# Fitting a minibinder to a leucine-rich repeat surface

How can a small helical protein hold on to a surface made mostly of loops, where aromatic and aliphatic side chains lie among charges of both signs? Covering the nonpolar groups must be reconciled with leaving the polar ones a partner or access to water. That is the problem posed by a BspA family leucine-rich repeat surface protein from Brachyspira, the target of this 93-residue minibinder. Every structure and binding effect here comes from computation, not measurement.

Target sequence, possibly a single domain: MKKYKPATKEELKELVFKDGIKLDCVDTSLITDMSYLFHESKRKDFEGIEDWDVSNVENMCRMFDDCKKFDQPLNSWNVSNVNYMSCMFLSAESFNQPLDKWNTKKVTNIEFMFKYAEKFDHYESLEHWNLDKLKDITLICDDENKLHTRLKVYMQAFYPKED

Starting binder: MSLVEKVLEIQKEEYSDDEEVAEAFEENREEIYEELQEALDEGLTRQELLREYYNAVAEFLVRHVVDMNLLRELYDRVVEKMKKVIKEYFESQ

Backbone model:
């Protein structure tokens, strides 16, 4: 039985910013919006986050923005309801975990998702993603040559054509 | 005015209503100028140059604007004006 069950984004953010709160004690099943959750956080220990229930989350925009020490496996997360992953790992300098099991069927936005994520080298994960609803992939990473050819072609088609 | 200077003036004008963004732009103006000029010197096609300039604008904004709604609003306004200036540049060549 988990000790905390926040009902709102604001309650969840307050909890994860408290000193000494263990993430494995938090039941996240009621949360639909985790945007900016750890932005500006000084937390260095993210143990337990891999077991969070994110199945109802729709927005993960900037969730780990500037989380320089974050490097937890997230492949077990059910992200099938997520629409927005813009900047999710922006400047997450230590993050280097595979994401190939993510069901991205509803994702529309991944712009800047891995920009300045200096250690990230699991771009092969994106080959498994369903991006049928994708609307924005602008500057997803620092070096586009790391992306699979199919994704590079998709990115080129995304820019507005001239008249 | 050069193409690069016109693009910088567009950004200065569009960012003027947000003091933090305007200040960040002026602090980074020289670096942005150099990046845009290098792209221009490469002899790119109009479409290729638009992409490089759009990316430069997007990169500045993501570094300095946390609110994604504001970021998208500023990007759209700058890109709309920038597209016109670049079109005119290539038509004058």
């Amino acid at each position: 039985m988990k000790k905390y069950k926040p009902a709102t984004k604001e309650e969840l953010k307050e909890l994860v910013f408290k000193d000494g709160i263990k993430l494995d004690c938090v039941d996240t099943s009621l949360i639909t919006d985790m945007s900016y959750l750890f932005h500006e956080s000084k937390r260095k220990d993210f143990e337990g986050i891999e077991d969070w229930d994110v199945s109802n989350v729709e927005n993960m925009c900037r969730m780990f923005d500037d989380c320089k020490k974050f490097d937890q496996p997230l492949n077990s997360w059910n992200v099938s309801n997520v629409n927005y992953m813009s900047c999710m790992f922006l400047s997450a300098e230590s993050f280097n975990q595979p994401l190939d099991k993510w069901n991205t069927k509803k994702v529309t936005n991944i712009e800047f998702m891995f920009k300045y994520a200096e250690k990230f080298d699991h771009y092969e994960s994106l080959e498994h993603w369903n991006l049928d609803k994708l609307k924005d992939i602008t500057l997803i990473c620092d070096d586009e040559n790391k992306l699979h050819t199919r994704l590079k072609v998709y990115m080129q088609a995304f820019y507005p054509k001239e008249d | 005015m050069s193409l690069v200077e016109k693009v910088l003036e567009i950004q200065k004008e569009e960012y003027s209503d947000d003091e933090e963004v305007a200040e960040a732009f002026e602090e980074n103006r020289e670096e942005i100028y150099e990046e845009l000029q290098e792209a221009l010197d490469e002899g790119l096609t109009r479409q290729e140059l638009l992409r490089e300039y759009y990316n430069a604008v997007a990169e500045f904004l993501v570094r300095h604007v946390v609110d994604m709604n504001l970021l998208r609003e500023l990007y759209d306004r700058v890109v709309e004006k920038m597209k016109k200036v670049i079109k005119e540049y290539f038509e004058s060549q």

Each step is compared with the baseline, the best design up to that point.

## Helix 3 and the loop that follows

Q: What does R46E/R63K do in helix 3?

A: The pair is computed to be unfavorable. Binder Arg46 forms a salt bridge with target Glu162, whereas glutamate finds no lasting partner. Binder Lys63 still rests against target Tyr116, as arginine does. The charge reversal is the likelier cause, though neither mutation is tried alone.

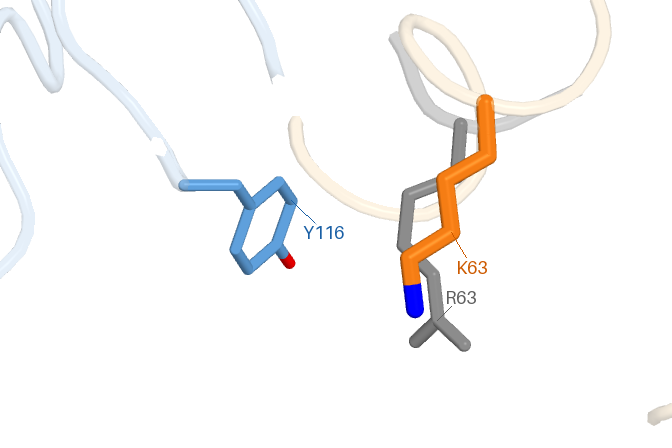
R63K beside target Tyr116, with the old side chain gray, the new one orange and target residues blue. In every panel, a dashed line is a polar contact in that particular model; the text goes by what most predictions agree on, which may be fewer bonds.

Q: How does D67H fare in the binder's loop?

A: The calculation disfavors it. Aspartate and histidine both only graze target Tyr36, so local contacts do not explain the result. Farther away, binder Gln47 loses its hydrogen bond to the backbone of target Pro160.

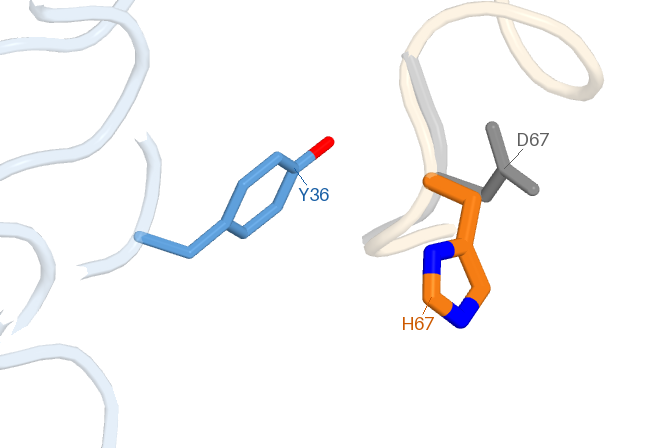
D67H with target Tyr36.

Q: What about V65Y, in the same loop?

A: It is strongly disfavored by the calculation. The backbone of binder Val65 hydrogen-bonds to target Arg62, but with tyrosine no reliable bound arrangement emerges. The large ring may be incompatible with the loop placement that this bond requires.

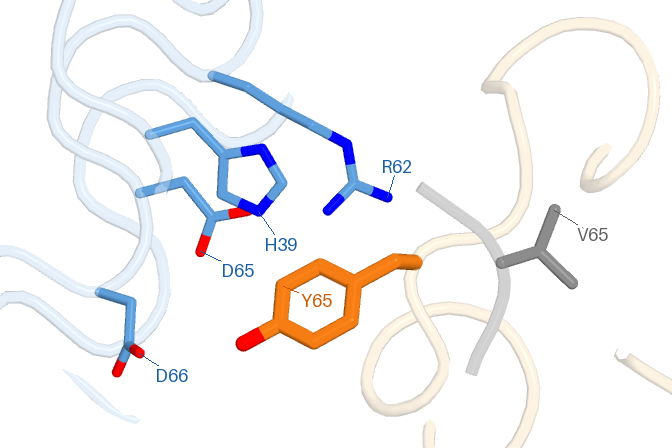
V65Y with target His39, Arg62, Asp65 and Asp66.

Q: What follows from A58W, in helix 3?

A: This mutation is computed to be very unfavorable. Binder Ala58 sits against target Phe112, and tryptophan extends to Thr138 and Leu139 as well. However, binder Gln47 and Met68 lose hydrogen bonds, and Val66 leaves target His39. The bulky ring probably disturbs the seating of the whole helix.

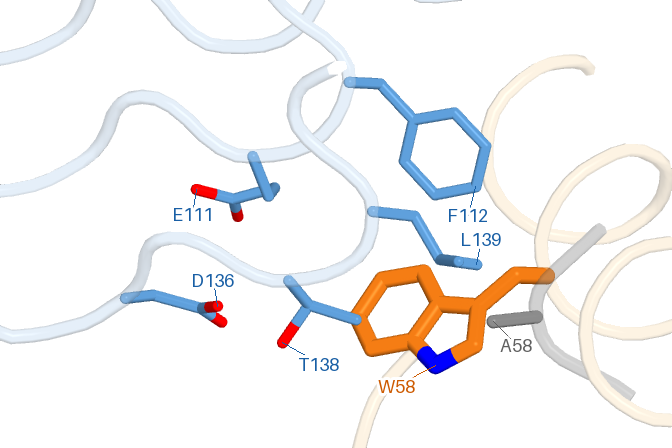
A58W with target Phe112, Thr138, Leu139 and nearby residues.

Q: And V62I, one turn along?

A: The calculation disfavors isoleucine. Binder Val62 lies against target Phe112, while Ile62 also reaches Cys87 and Leu90. The contacts offer no clear reason for the decline, although slight crowding is possible. The starting design remains the baseline.

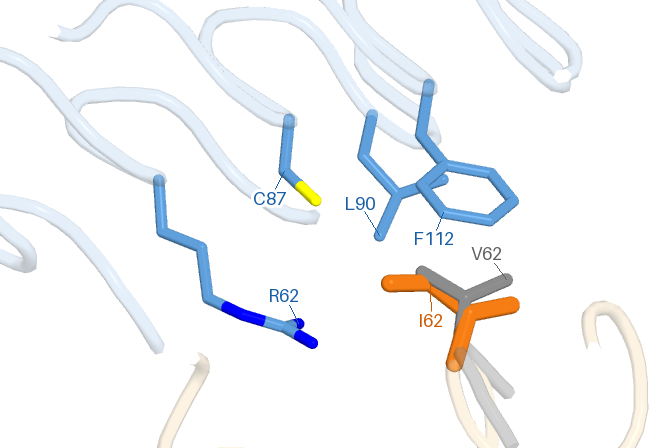
V62I with target Arg62, Cys87, Leu90 and Phe112.

## The central face and the outlying helices

Q: What does S16K do in helix 1?

A: It is computed to be neutral and is not kept. Neither serine nor lysine makes sustained contact with the target, so the added charge has no evident partner there.

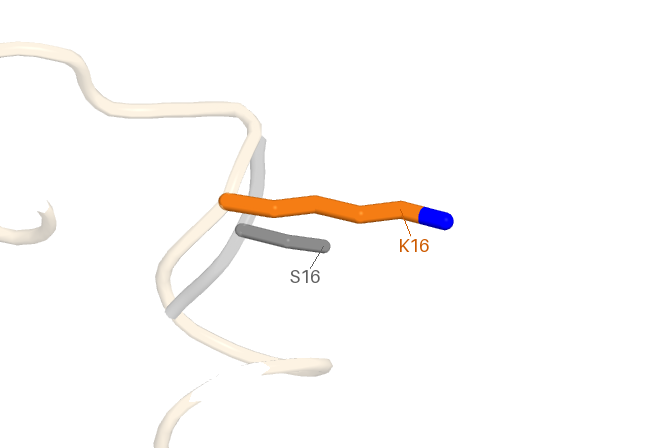
S16K, with no target residue near enough to be drawn.

Q: How does A58G/I86L fare, spanning helices 3 and 4?

A: The calculation favors the pair, which becomes the baseline. Without its methyl group, binder residue 58 only brushes target Phe112 and Leu139. Binder residue 86 stays off the target with either side chain. Meanwhile, binder Glu59 gains contact with target Leu139, and binder Met68 with target Glu111. Glycine may let the helix settle closer, or leucine may improve the binder's own packing; this step cannot separate the two.

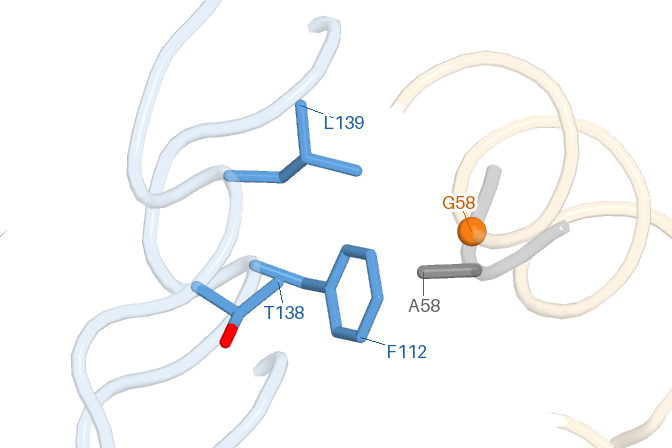
A58G with target Phe112, Thr138 and Leu139.

Q: What happens with V62T/M68V?

A: Together they are computed to be highly unfavorable. In the baseline, binder Val62 meets target Leu90 and Phe112. Binder Met68 lies on target Cys61, Cys87 and Glu111, and its backbone bonds to Tyr36. The variant yields no dependable model of the complex. Threonine brings a hydroxyl to a nonpolar patch and valine lacks methionine's reach, so either or both could be responsible.

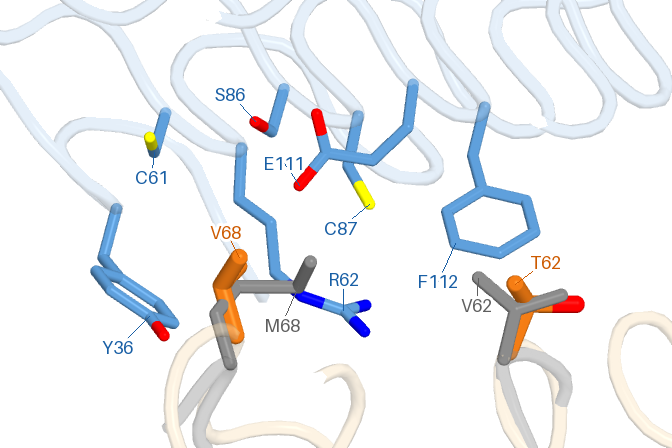
V62T/M68V with target Tyr36, Cys61, Cys87, Leu90's neighbor Phe112 and nearby residues.

Q: What is the effect of E19P in helix 2?

A: The calculation is indifferent, and the baseline stands. Proline can disrupt a helix, but it appears tolerated here, where neither residue engages the target.

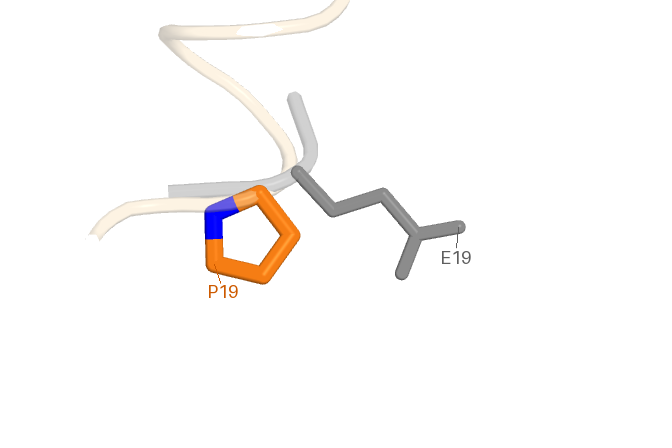
E19P, with no target residue within drawing range.

## Along helices 3 and 4

Q: What does L50E do in helix 3?

A: It is computed to be unfavorable. Binder Leu50 rests on target Glu162, but glutamate loses that contact, and binder Asn55 stops packing against target Tyr159. A carboxylate is plausibly a poor neighbor for an acidic residue.

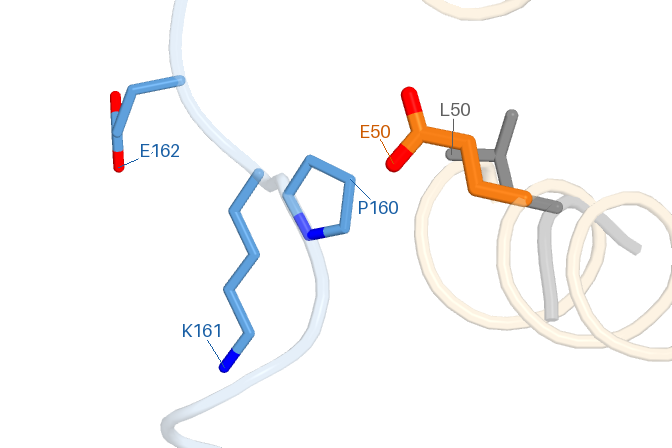
L50E with target Pro160, Lys161 and Glu162.

Q: How does G58A/V66I compare with the baseline?

A: The calculation finds little difference, so neither mutation is kept. Binder Ala58 regains contact with target Phe112, while binder Glu59 and Val62 release target Leu139 and Leu90, respectively. Binder Ile66 preserves valine's backbone bonds to target Tyr36 and Arg62 and its packing on Tyr36 and His39. Unless the mutations offset each other, glycine is not essential at position 58.

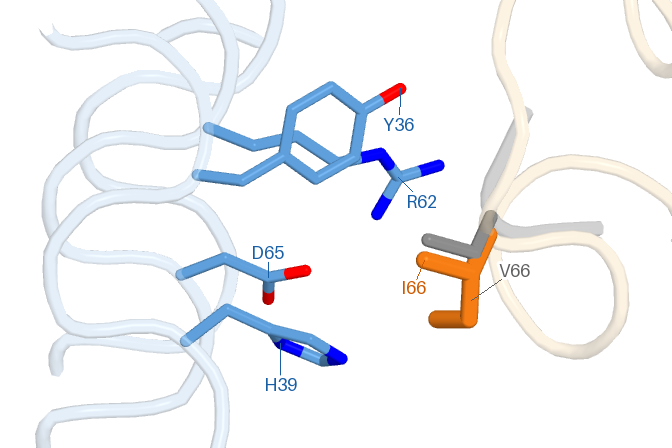
V66I with target Tyr36, His39, Arg62 and Asp65.

Q: What does Y75M do in helix 4?

A: It is strongly favored by the calculation and joins the baseline. Binder Tyr75 only skims target Thr138, and methionine only skims Leu139. The larger changes lie elsewhere: binder Gln47 gains packing on target Lys161 and a bond to the Glu162 backbone, and binder Leu50 reaches target Pro160. Binder Asn55 and Glu59 give up target Tyr159 and Leu139, respectively. Replacing the rigid ring with a flexible chain may let the binder sit better against the target's C-terminal tail.

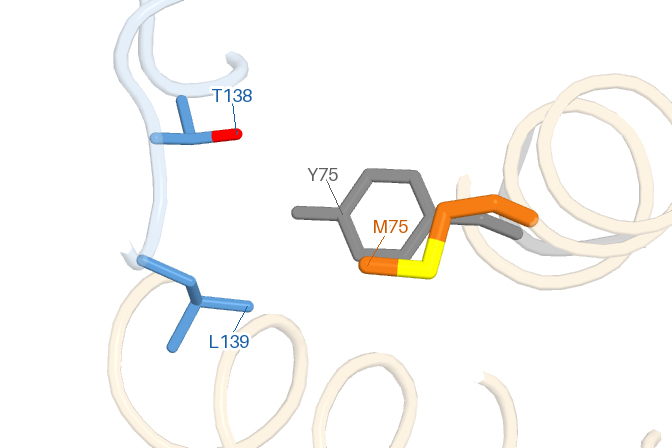
Y75M with target Thr138 and Leu139.

## The target's tail and its neighboring loops

Q: What is the result of R46E/K83W?

A: The calculation disfavors this combination. Binder Glu46 puts like charge beside target Glu162 in place of a salt bridge. Binder Trp83 covers target Pro160, Lys161 and Glu162 but forfeits lysine's hydrogen bond to the Lys161 backbone. Both steps containing R46E decline, which suggests an electrostatic penalty without isolating it.

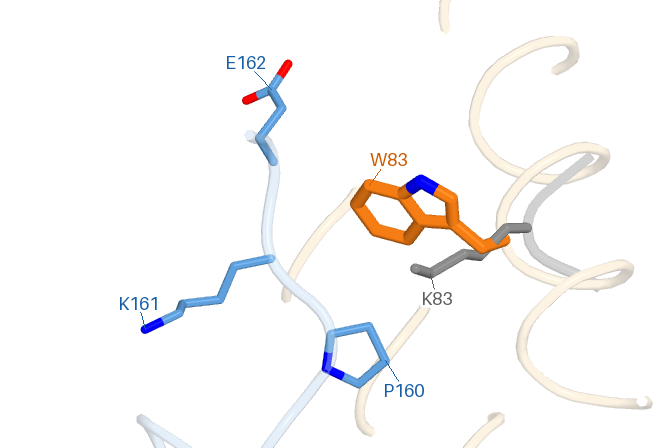
K83W with target Pro160, Lys161 and Glu162.

Q: What about Y54K/R72K, in helices 3 and 4?

A: The pair is computed to be strongly unfavorable. Binder Tyr54 hydrogen-bonds to target Thr138 and lies against Thr138, Leu139, Tyr159 and Pro160; lysine retains only Pro160. Binder Lys72 keeps arginine's salt bridge to target Glu111 and adds Asp136, but loses the hydrogen bond to Ser86. Removing the aromatic ring seems the greater loss.

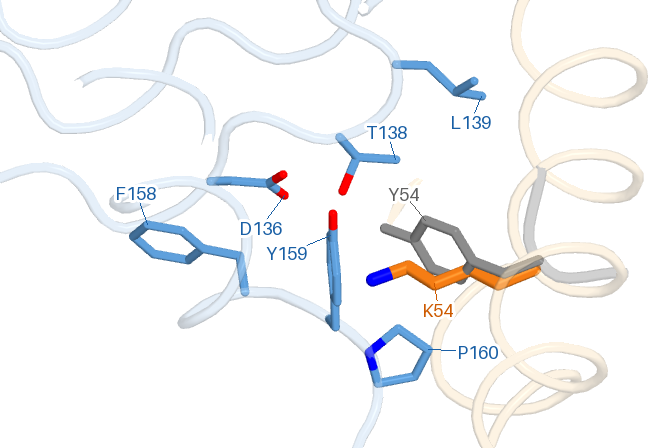
Y54K with target Thr138, Leu139, Tyr159, Pro160 and nearby residues.

Q: How does Q47K/Y54E fare in helix 3?

A: It is heavily disfavored by the calculation. Binder Gln47 bonds to the backbone of target Pro160 and Glu162, whereas lysine merely brushes the tail. Binder Glu54 scarcely reaches Pro160. Charges of both signs at position 54 now accompany large declines, pointing to the tyrosine's value, although each comes with another mutation.

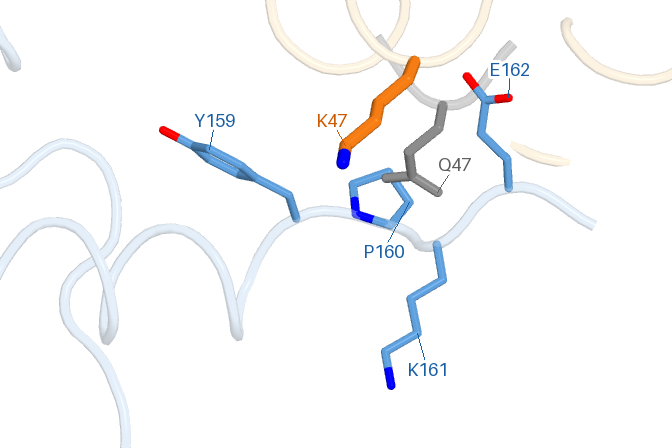
Q47K with target Tyr159, Pro160, Lys161 and Glu162.

Q: What comes of Q47N/E59R, in the same helix?

A: The pair is computed to be roughly neutral and is not adopted. Binder Asn47 loses the bond to target Pro160 but keeps the one to the Glu162 backbone, along with its packing. Binder Arg59 still touches target Lys115, now with like charge instead of a salt bridge. That bridge may be worth little, as is common near solvent.

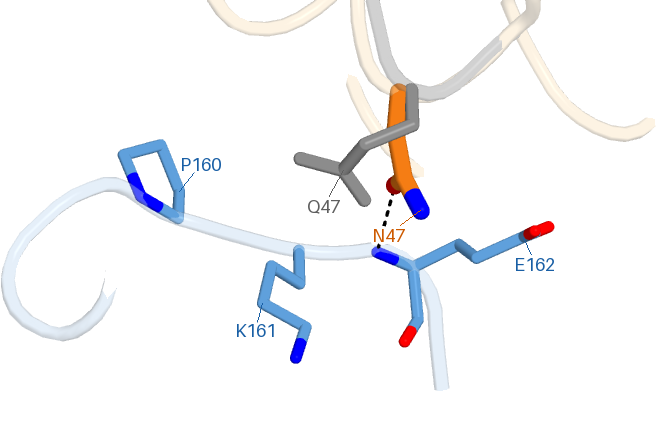
Q47N with target Pro160, Lys161 and Glu162.

Q: And R51L, also in helix 3?

A: The calculation neither favors nor disfavors it, so arginine stays. Binder Arg51 pairs with target Glu144, hydrogen-bonds to Gln156 and leans on Tyr159. Leucine gives up the polar interactions but packs against Tyr159 and Pro160, which may compensate.

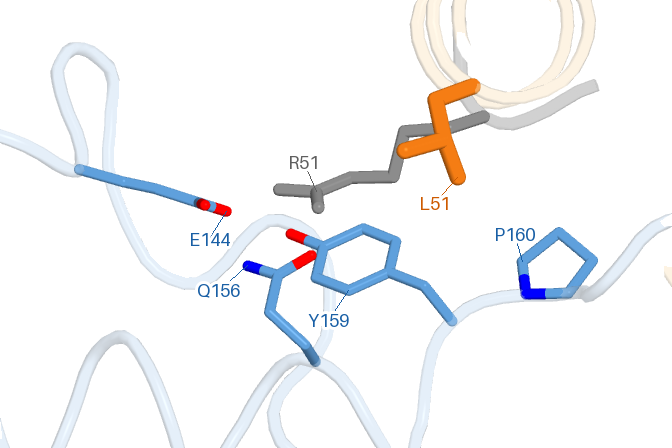
R51L with target Glu144, Gln156, Tyr159 and Pro160.

Q: What does S16K/M75R do in helices 1 and 4?

A: The computed outcome is essentially unchanged, and the baseline stays. Binder residue 16 again has no target partner. Binder Arg75 trades methionine's glancing contact with target Leu139 for a salt bridge to Asp136, while binder Tyr54 loses Leu139. Since arginine serves about as well, the earlier gain probably owes more to removing tyrosine than to methionine itself.

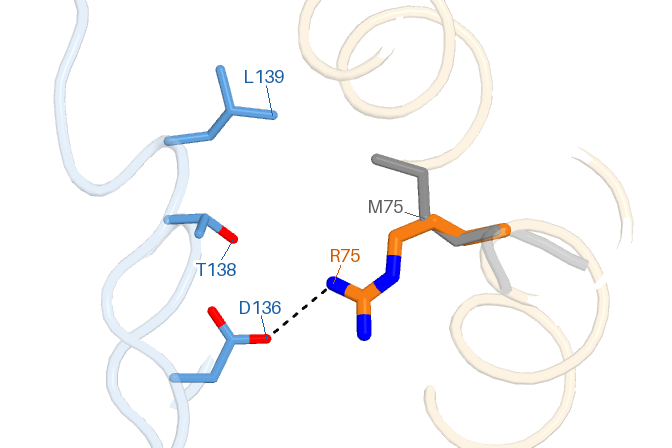
M75R with target Asp136, Thr138 and Leu139.

## What this target wants

The best design carries A58G/Y75M/I86L. The calculation strongly favors it over the start and models its interface with confidence.

Final binder: MSLVEKVLEIQKEEYSDDEEVAEAFEENREEIYEELQEALDEGLTRQELLREYYNAVGEFLVRHVVDMNLLRELMDRVVEKMKKVLKEYFESQ

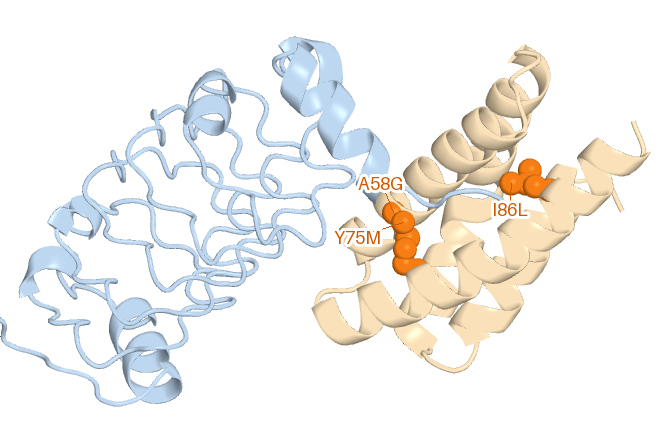
The final complex, with the target pale blue, the binder pale orange and side chains that differ from the start as orange spheres.

At the target's tail, the predictions favor an aromatic binder Tyr54 spanning target Thr138, Leu139, Tyr159 and Pro160. They also favor an amide at binder position 47 to bond with the backbone, and Arg46 and nonpolar Leu50 beside target Glu162. Binder position 51 accepts either arginine or leucine.

In the center, the predictions favor glycine or alanine at binder position 58, valine at 62 against target Phe112, and a flexible, nonaromatic chain at 75. The modelled binder loop relies on backbone bonds to target Tyr36 and Arg62, with valine at 65 and valine or isoleucine at 66. Binder Met68 covers target Cys61 and Cys87, and binder Arg72 pairs with target Glu111, though neither is tested alone.

The calculations argue against acidic groups near target Glu162, charged replacements for binder Tyr54, histidine at binder position 67, and large rings at 58, 65 or 75. Extra contacts alone do not improve predicted binding; the favored side chains appear to be those that leave the rest of the interface well seated.